Mutating a minibinder against VapC

The binder covers a largely helical surface of the tRNA(fMet)-specific endonuclease VapC, where hydrophobic side chains lie between a cluster of acidic residues and a rim bearing lysines. All structures and outcomes here come from computation, so the verdicts reflect predicted interfaces rather than measured affinities.

Target sequence: MLKFMLDTNICIFTIKNKPASVRERFNLNQGKMCISSVTLMELIYGAEKSQMPERNLAVIEGFVSRIDVLDYDAAAATHTGQIRAELARQGRPVGPFDQMIAGHARSRGLIIVTNNTREFERVGGLRTEDWS

Starting binder sequence: MKKLERHMNKQPNRAAILFKIFALLEQENPTEEDIAKFLADVEEEFDDPEDFEEFKRLFLAYMNGEDDQ

Backbone model:
Amino acid sequence: MLKFMLDTNICIFTIKNKPASVRERFNLNQGKMCISSVTLMELIYGAEKSQMPERNLAVIEGFVSRIDVLDYDAAAATHTGQIRAELARQGRPVGPFDQMIAGHARSRGLIIVTNNTREFERVGGLRTEDWS
Amino acid sequence: MKKLERHMNKQPNRAAILFKIFALLEQENPTEEDIAKFLADVEEEFDDPEDFEEFKRLFLAYMNGEDDQ
């Protein structure tokens, strides 16, 4: 049963094994993890723009084969819209893709794994963990 | 690096920036020329020059061993 949604940075830290604690936690939670298709889009863009696109795309493929990729759907969009309004009333900027990932995780009742817990803690009804 | 990561998280292309950072950090003893080339490559990922200058300041502080919370 899925429990965790990994944010984009945590995916890259896992891939690079830096810090090693992140990959250790990833390996311990096999079968419980997913990413949003928004994160997949970010990873693909990052690899395509990198110094070694073919190598990094192959690495992403191997990483993604070990987790679920969840389609960003209407429920995710609804929660994202609510979160954007909530944060706007607070006057606090959060990156647009982090807002989408937060909405997706909340719509599915998942814990966000991130090393940017300060930003996500502002969102009501959203649990976070830092695996670093 | 957390302050640097928070700054990068505002950018829509943060994964591209992270891949470039890790490519540089995998080099043993990068030269000033290596760092200059890296910064030029990363600059292309920023639309706002002020955001790039803040990235540059934070990255150089990180490379000089200055941790922040």
């Amino acid at each position: 049963m899925l429990k965790f949604m990994l944010d984009t940075n945590i995916c890259i830290f896992t891939i690079k094994n830096k810090p090693a604690s992140v990959r250790e936690r990833f390996n311990l939670n096999q079968g419980k993890m997913c990413i949003s298709s928004v994160t997949l889009m970010e990873l693909i863009y990052g690899a395509e723009k990198s110094q070694m696109p073919e190598r990094n795309l192959a690495v992403i493929e191997g990483f993604v084969s070990r987790i679920d990729v969840l389609d960003y759907d209407a429920a995710a969009a609804t929660h994202t819209g609510q979160i954007r309004a909530e944060l706007a009333r607070q006057g606090r900027p959060v990156g647009p893709f982090d807002q989408m990932i937060a909405g997706h995780a909340r719509s599915r009742g998942l814990i966000i794994v991130t090393n940017n817990t300060r930003e996500f803690e502002r969102v009501g009804g959203l649990r976070t963990e830092d695996w670093s | 690096m957390k302050k640097l990561e928070r700054h990068m998280n505002k950018q829509p292309n943060r994964a591209a920036i992270l891949f470039k950072i890790f490519a540089l950090l995998e080099q043993e003893n990068p030269t000033e020329e290596d760092i200059a080339k890296f910064l030029a490559d990363v600059e292309e990922e920023f639309d706002d020059p002020e955001d790039f200058e803040e990235f540059k300041r934070l990255f150089l502080a990180y490379m000089n061993g200055e941790d922040d919370q």

The 69-residue minibinder meets this surface mainly through helix 2, with further contacts from helix 1, the loop between them and helix 3. Each mutant is made from, and compared with, the best design so far, called the reference. At first this is the starting binder. Mutations are always in the binder, and target residues are marked as such.

1. Mutant E26A is predicted to be affinity-reducing. In the reference, E26 on helix 2 forms a salt bridge with target K16. Alanine has neither the charge nor the reach to keep that pairing, and the mutant cannot be placed reliably on the target. The lost bridge is the likely cause, and E26 stays.

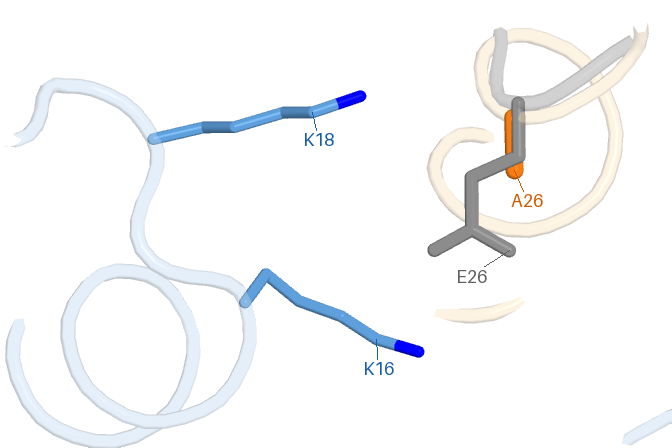
E26A, laid onto the reference pose near target K16 and K18, with the old side chain in gray, the new one in orange and target residues in blue. Dashes in these pictures mark polar contacts in a single prediction; a bond that most other predictions lack is treated as absent in the text.

2. Carrying K20F, the binder is essentially unchanged in predicted binding relative to the reference. K20, on helix 2, donates a hydrogen bond to the backbone of target K49, whereas phenylalanine rests against target K49, S50 and Q51. Elsewhere, binder E45 gains packing and a hydrogen bond with target Y45, while binder K2 loses its links to target N115 and D130. Gains and losses appear to cancel, and the mutation is not kept.

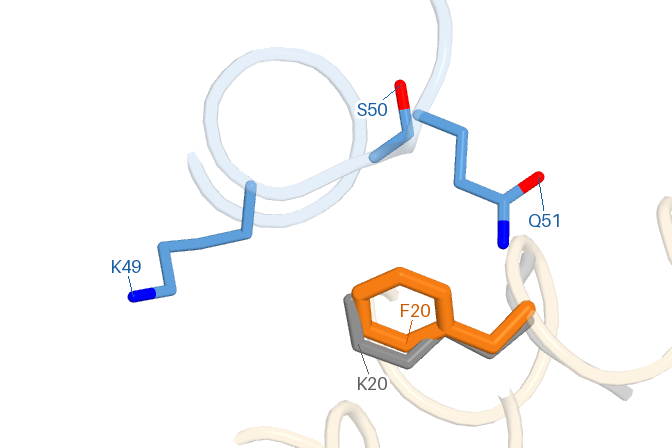
K20F beside target K49, S50 and Q51.

3. For K20E, modelled binding is weaker than that of the reference. The hydrogen bond to the backbone of target K49 gives way to one with the backbone of target Q51, a residue the glutamate also leans on. Binder K2 loses its hydrogen bond to target N115. Since uncharged phenylalanine is tolerated at position 20, the trouble may be the added negative charge, although the contacts show no direct repulsion.

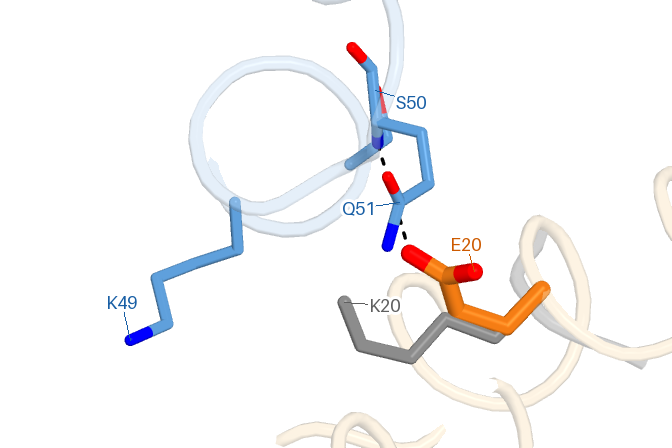
K20E beside target K49, S50 and Q51.

4. Of the reference and the A15Q mutant, the better predicted binder is the reference, by far. A15, on helix 2, only grazes target T8, I12, E42, L43 and G46, and glutamine there leaves no dependable bound model. Light contact can look like an invitation to add bulk, but a methyl group surrounded in this way probably marks a spot where the helix lies very close to the target.

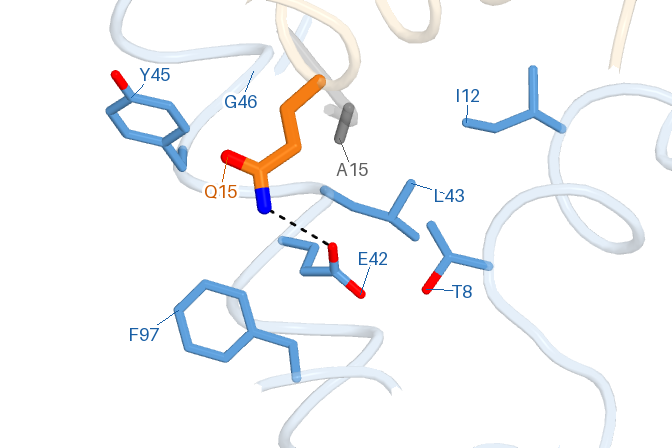
A15Q among target T8, I12, E42, L43, Y45, G46 and F97.

5. The prediction classes R14D as affinity-reducing. From helix 2, R14 forms salt bridges with target E42 and D98. Aspartate is much shorter and would bring a negative charge toward those same carboxylates. The mutant's placement is uncertain, but trading attraction for repulsion is a reasonable explanation.

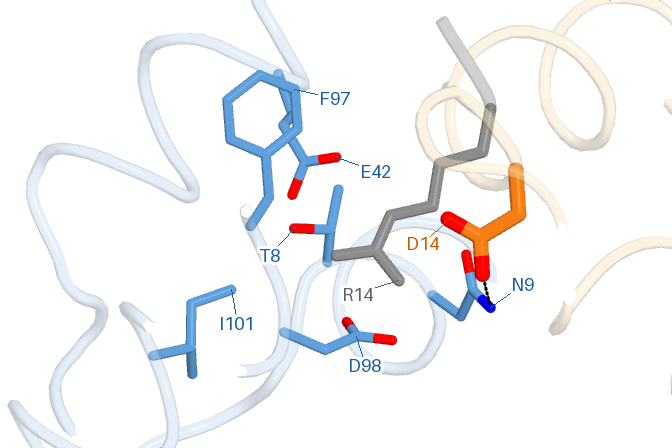
R14D with target E42, D98 and neighbouring residues.

6. With A15N+A16Y, predicted binding is greatly impaired relative to the reference. Both alanines face the target from helix 2, with A15 brushing target E42 and its neighbours and A16 lying against target Y45 and K49. No trustworthy pose emerges for the mutant. The larger side chains may hold the helix away from the surface, though the blame cannot be divided between them.

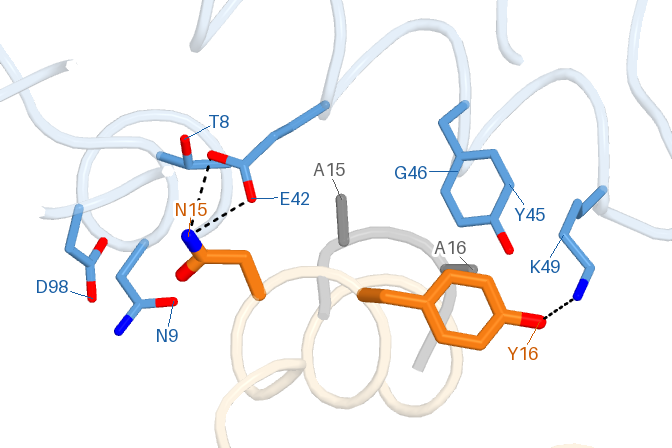
A15N+A16Y near target T8, N9, E42, Y45, G46, K49 and D98.

7. The computed binding of L18T+F19T is far weaker than that of the reference. In the middle of helix 2, L18 nestles against target N9, I12 and F13, while F19 covers target K16, G46, A47, S50 and N56. Threonine is smaller, more polar and less favourable in a helix, and the mutant finds no convincing position. Together, the mutations probably strip away the hydrophobic centre of the interface.

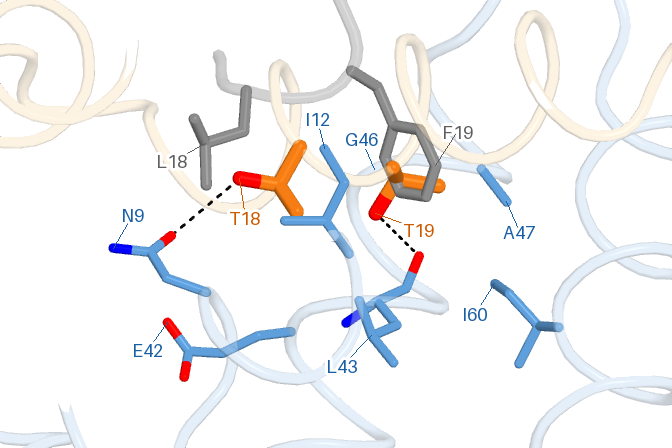
L18T+F19T near target N9, I12, E42, L43, G46, A47 and I60.

8. Between the reference and N9G+Q11F, neither is predicted to bind clearly better. Binder N9, on helix 1, hydrogen-bonds to target N9, whereas glycine only skims target N9, G95 and D98. Loop position 11 makes no lasting target contact with either side chain. Binder K2 loses its links to target N115 and D130, and binder E5 now bonds to target N115 through backbone instead. New hydrogen bonds join the backbone of binder R6 to target N116, and binder E45 to target Y45. These polar contacts seem able to rearrange at little cost, and the reference stands.

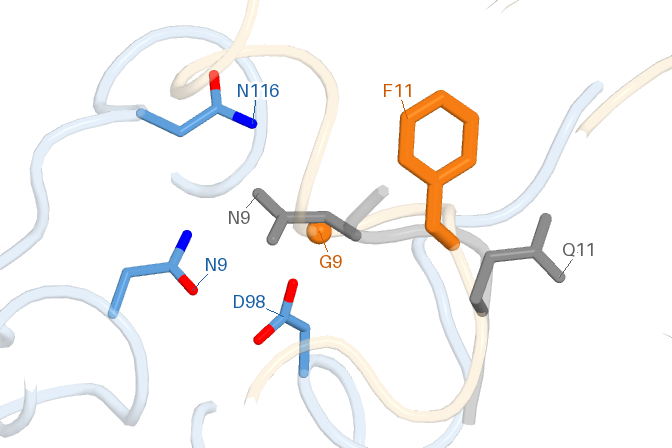
N9G+Q11F with target N9, D98 and N116.

9. Mutant A15H+A23T is computed to be affinity-reducing. On helix 2, both new residues touch more of the target than the alanines do. H15 presses on target T8 and E42 and hydrogen-bonds to target N9 and E42. T23 meets target Q51 and M52 and hydrogen-bonds to target N56, and binder E26 gains a salt bridge with target R55. On helix 1, however, K2 and E5 lose their hydrogen bonds to target N115, and K2 its bridge to target D130. The added bulk may shift the binder, a reminder that new contacts need not mean a better fit.

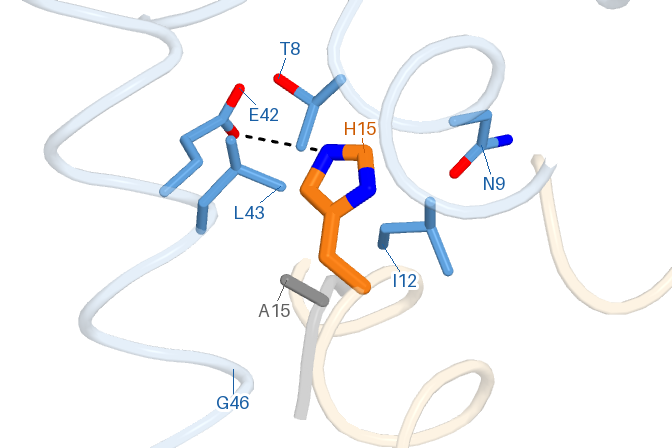
A15H among target T8, N9, I12, E42, L43 and G46.

10. Carrying A15K, the binder is severely impaired in modelled binding compared with the reference. Lysine might in principle pair with target E42, which the alanine lightly touches, but no reliable complex results. As with glutamine, there seems to be too little room. Every mutant that enlarges position 15 has fared worse, whether or not the new residue is charged.

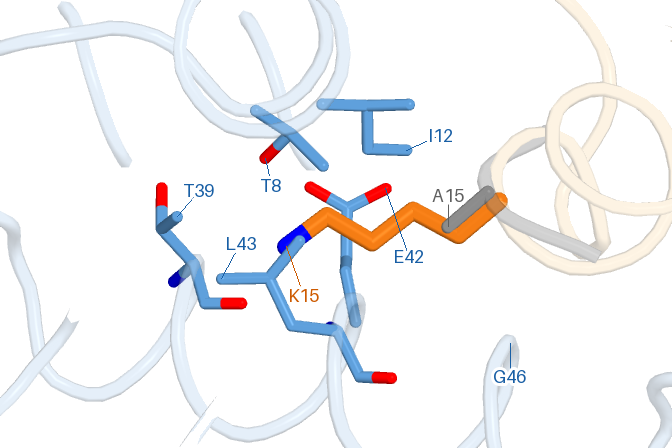
A15K, laid onto the reference pose among target T8, I12, T39, E42, L43 and G46.

11. For E45Y, predicted binding is stronger than that of the reference. On helix 3, a salt bridge from E45 to target K49 is replaced by tyrosine packing against that lysine. Binder K2 and E5 also settle against target N115, although K2 gives up its hydrogen bond to that residue's backbone. Lysine has a long hydrocarbon stem, and covering it with a ring may be worth more than a charge pair that competes with water. This mutant becomes the reference.

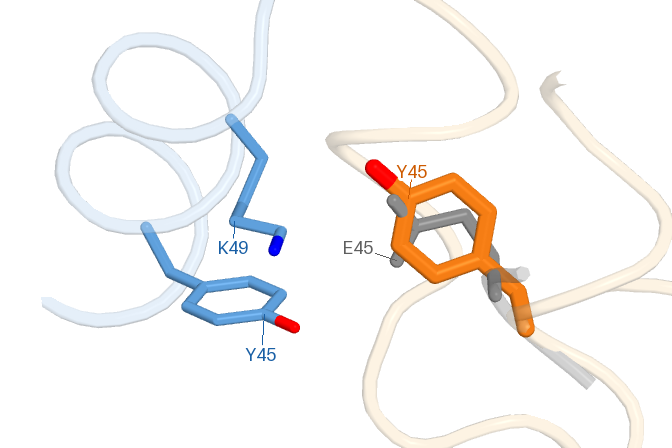
E45Y beside target Y45 and K49.

12. Of the new reference and its A16S mutant, the reference is expected to bind better. Where alanine on helix 2 sits against the target, serine makes only glancing contact with target Y45, G46 and K49. Packing is also lost between binder A15 and target E42, and between binder L18 and target F13. Binder Y45 trades its packing on target K49 for a hydrogen bond to that residue's backbone. Even an added hydroxyl seems enough to unsettle this close-fitting stretch.

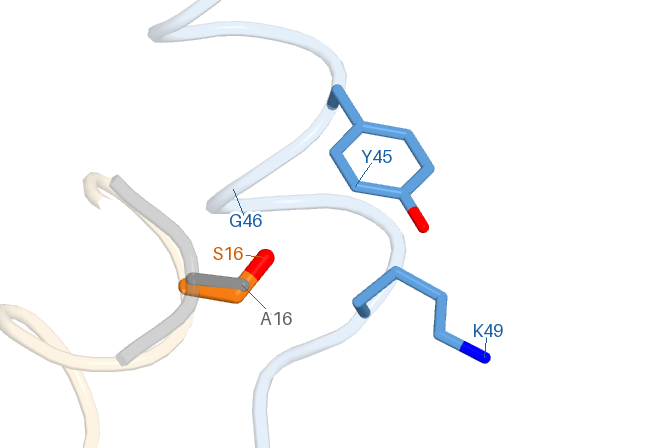
A16S beside target Y45, G46 and K49.

13. The predicted classification of E5D+N9D is affinity-reducing. On helix 1, the shorter D5 still touches target F13 but loses the packing and hydrogen bond that E5 makes with target N115. D9 keeps a hydrogen bond to target N9 and adds one to target N116, yet it puts a negative charge near target D98 and E119. Binder M1, R6 and F19 also lose some packing. Lost reach, repulsion or both could be responsible.

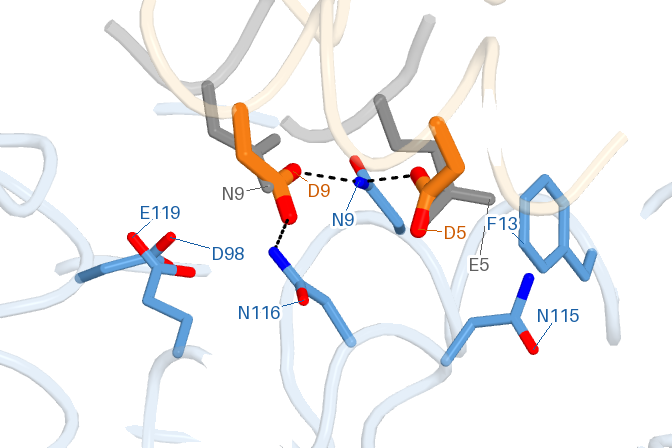
E5D+N9D with target N9, F13, D98, N115, N116 and E119.

14. With K2L, computed binding is impaired relative to the reference. K2, on helix 1, lies against target N115, makes a backbone hydrogen bond to target N116 and forms a salt bridge with target D130. Leucine keeps only a faint contact with target N115, and binder M1, E5 and R6 lose packing on target F13, N115 and E119, respectively. Mutants 2 and 8 lose the salt bridge at no net cost, so the wider loosening of helix 1 may matter more than the bridge alone.

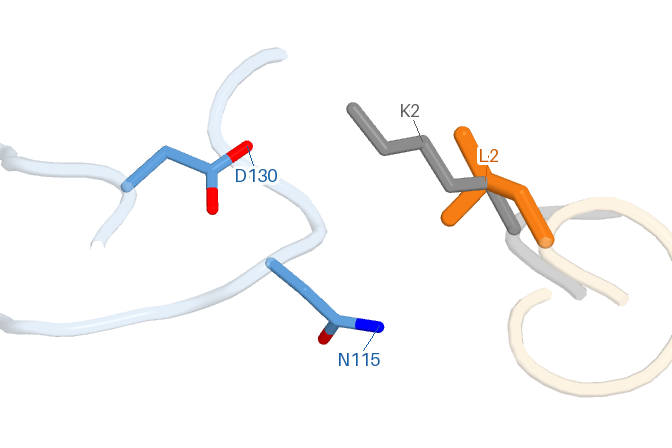
K2L near target N115 and D130.

15. The modelled binding of N13G+D41S is far stronger than that of the reference. N13, in the loop before helix 2, rests on target Y45, which glycine hardly reaches. On helix 3, D41 grazes target Q51, and serine has no steady partner on the target. The contact gained is between binder Y45 and target Y45. Glycine may free space or relax the loop so that the tyrosines can meet, and removing the aspartate's charge may also help. Neither mutation is tested alone, and the contacts do not fully explain so large a gain. Both join E45Y in the reference.

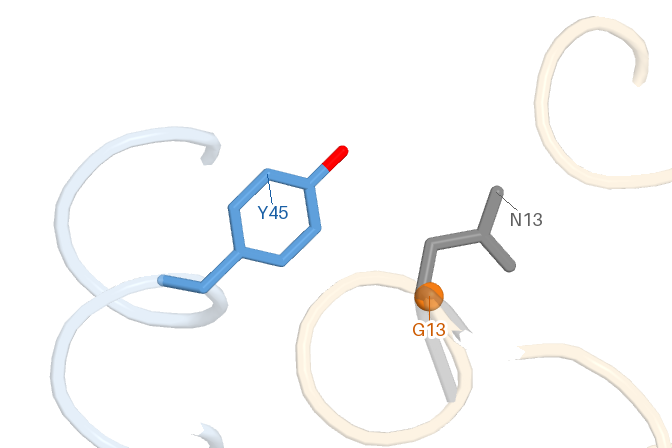
N13G beside target Y45.

16. Between this reference and R6T+R14H, the reference is by far the better predicted binder. On helix 1, R6 lies against target N116, R118 and E119, despite sharing a charge with target R118, while threonine offers just a hydrogen bond to target N116. On helix 2, H14 hydrogen-bonds to target N9 and E42 in place of arginine's salt bridges to target E42 and D98. A short, mostly neutral histidine probably suits this acidic site poorly, in line with R14D, though R6T may share the blame. Neither mutation is kept.

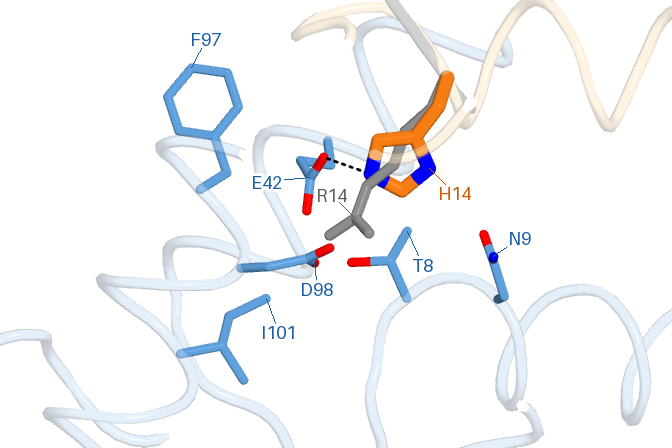
R14H with target N9, E42, D98 and neighbouring residues.

The best design overall carries N13G+D41S+E45Y. Its interface is modelled with confidence, and it is predicted to bind far better than the starting binder.

Final binder sequence: MKKLERHMNKQPGRAAILFKIFALLEQENPTEEDIAKFLASVEEYFDDPEDFEEFKRLFLAYMNGEDDQ

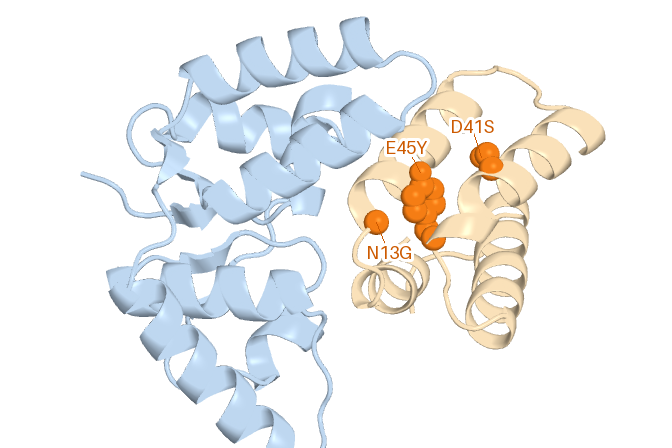
The final complex, with the target in pale blue, the binder in pale orange and the side chains changed by N13G+D41S+E45Y as orange spheres.

Against this VapC surface, the predictions favor a closely seated helix 2. They call for arginine at position 14 to pair with target E42 and D98, and for alanines at 15 and 16, where space appears tight. Large hydrophobic residues are preferred at 18 and 19, which join the unmutated F22 in covering the patch around target I12 and F13. Position 26 does better with glutamate facing target K16, while position 20 accepts lysine or phenylalanine.

Around that helix, the predictions favor keeping the long side chains of binder K2, E5 and R6 against the target loop at N115 and N116. They also favor tyrosine at binder position 45 against target Y45 and K49, along with the combination of glycine at 13 and serine at 41. The changes to avoid are added bulk or polarity at 15 and 16, small polar residues at 18 and 19 together, loss of the arginine at 14, and an acid at 20 or possibly at 9.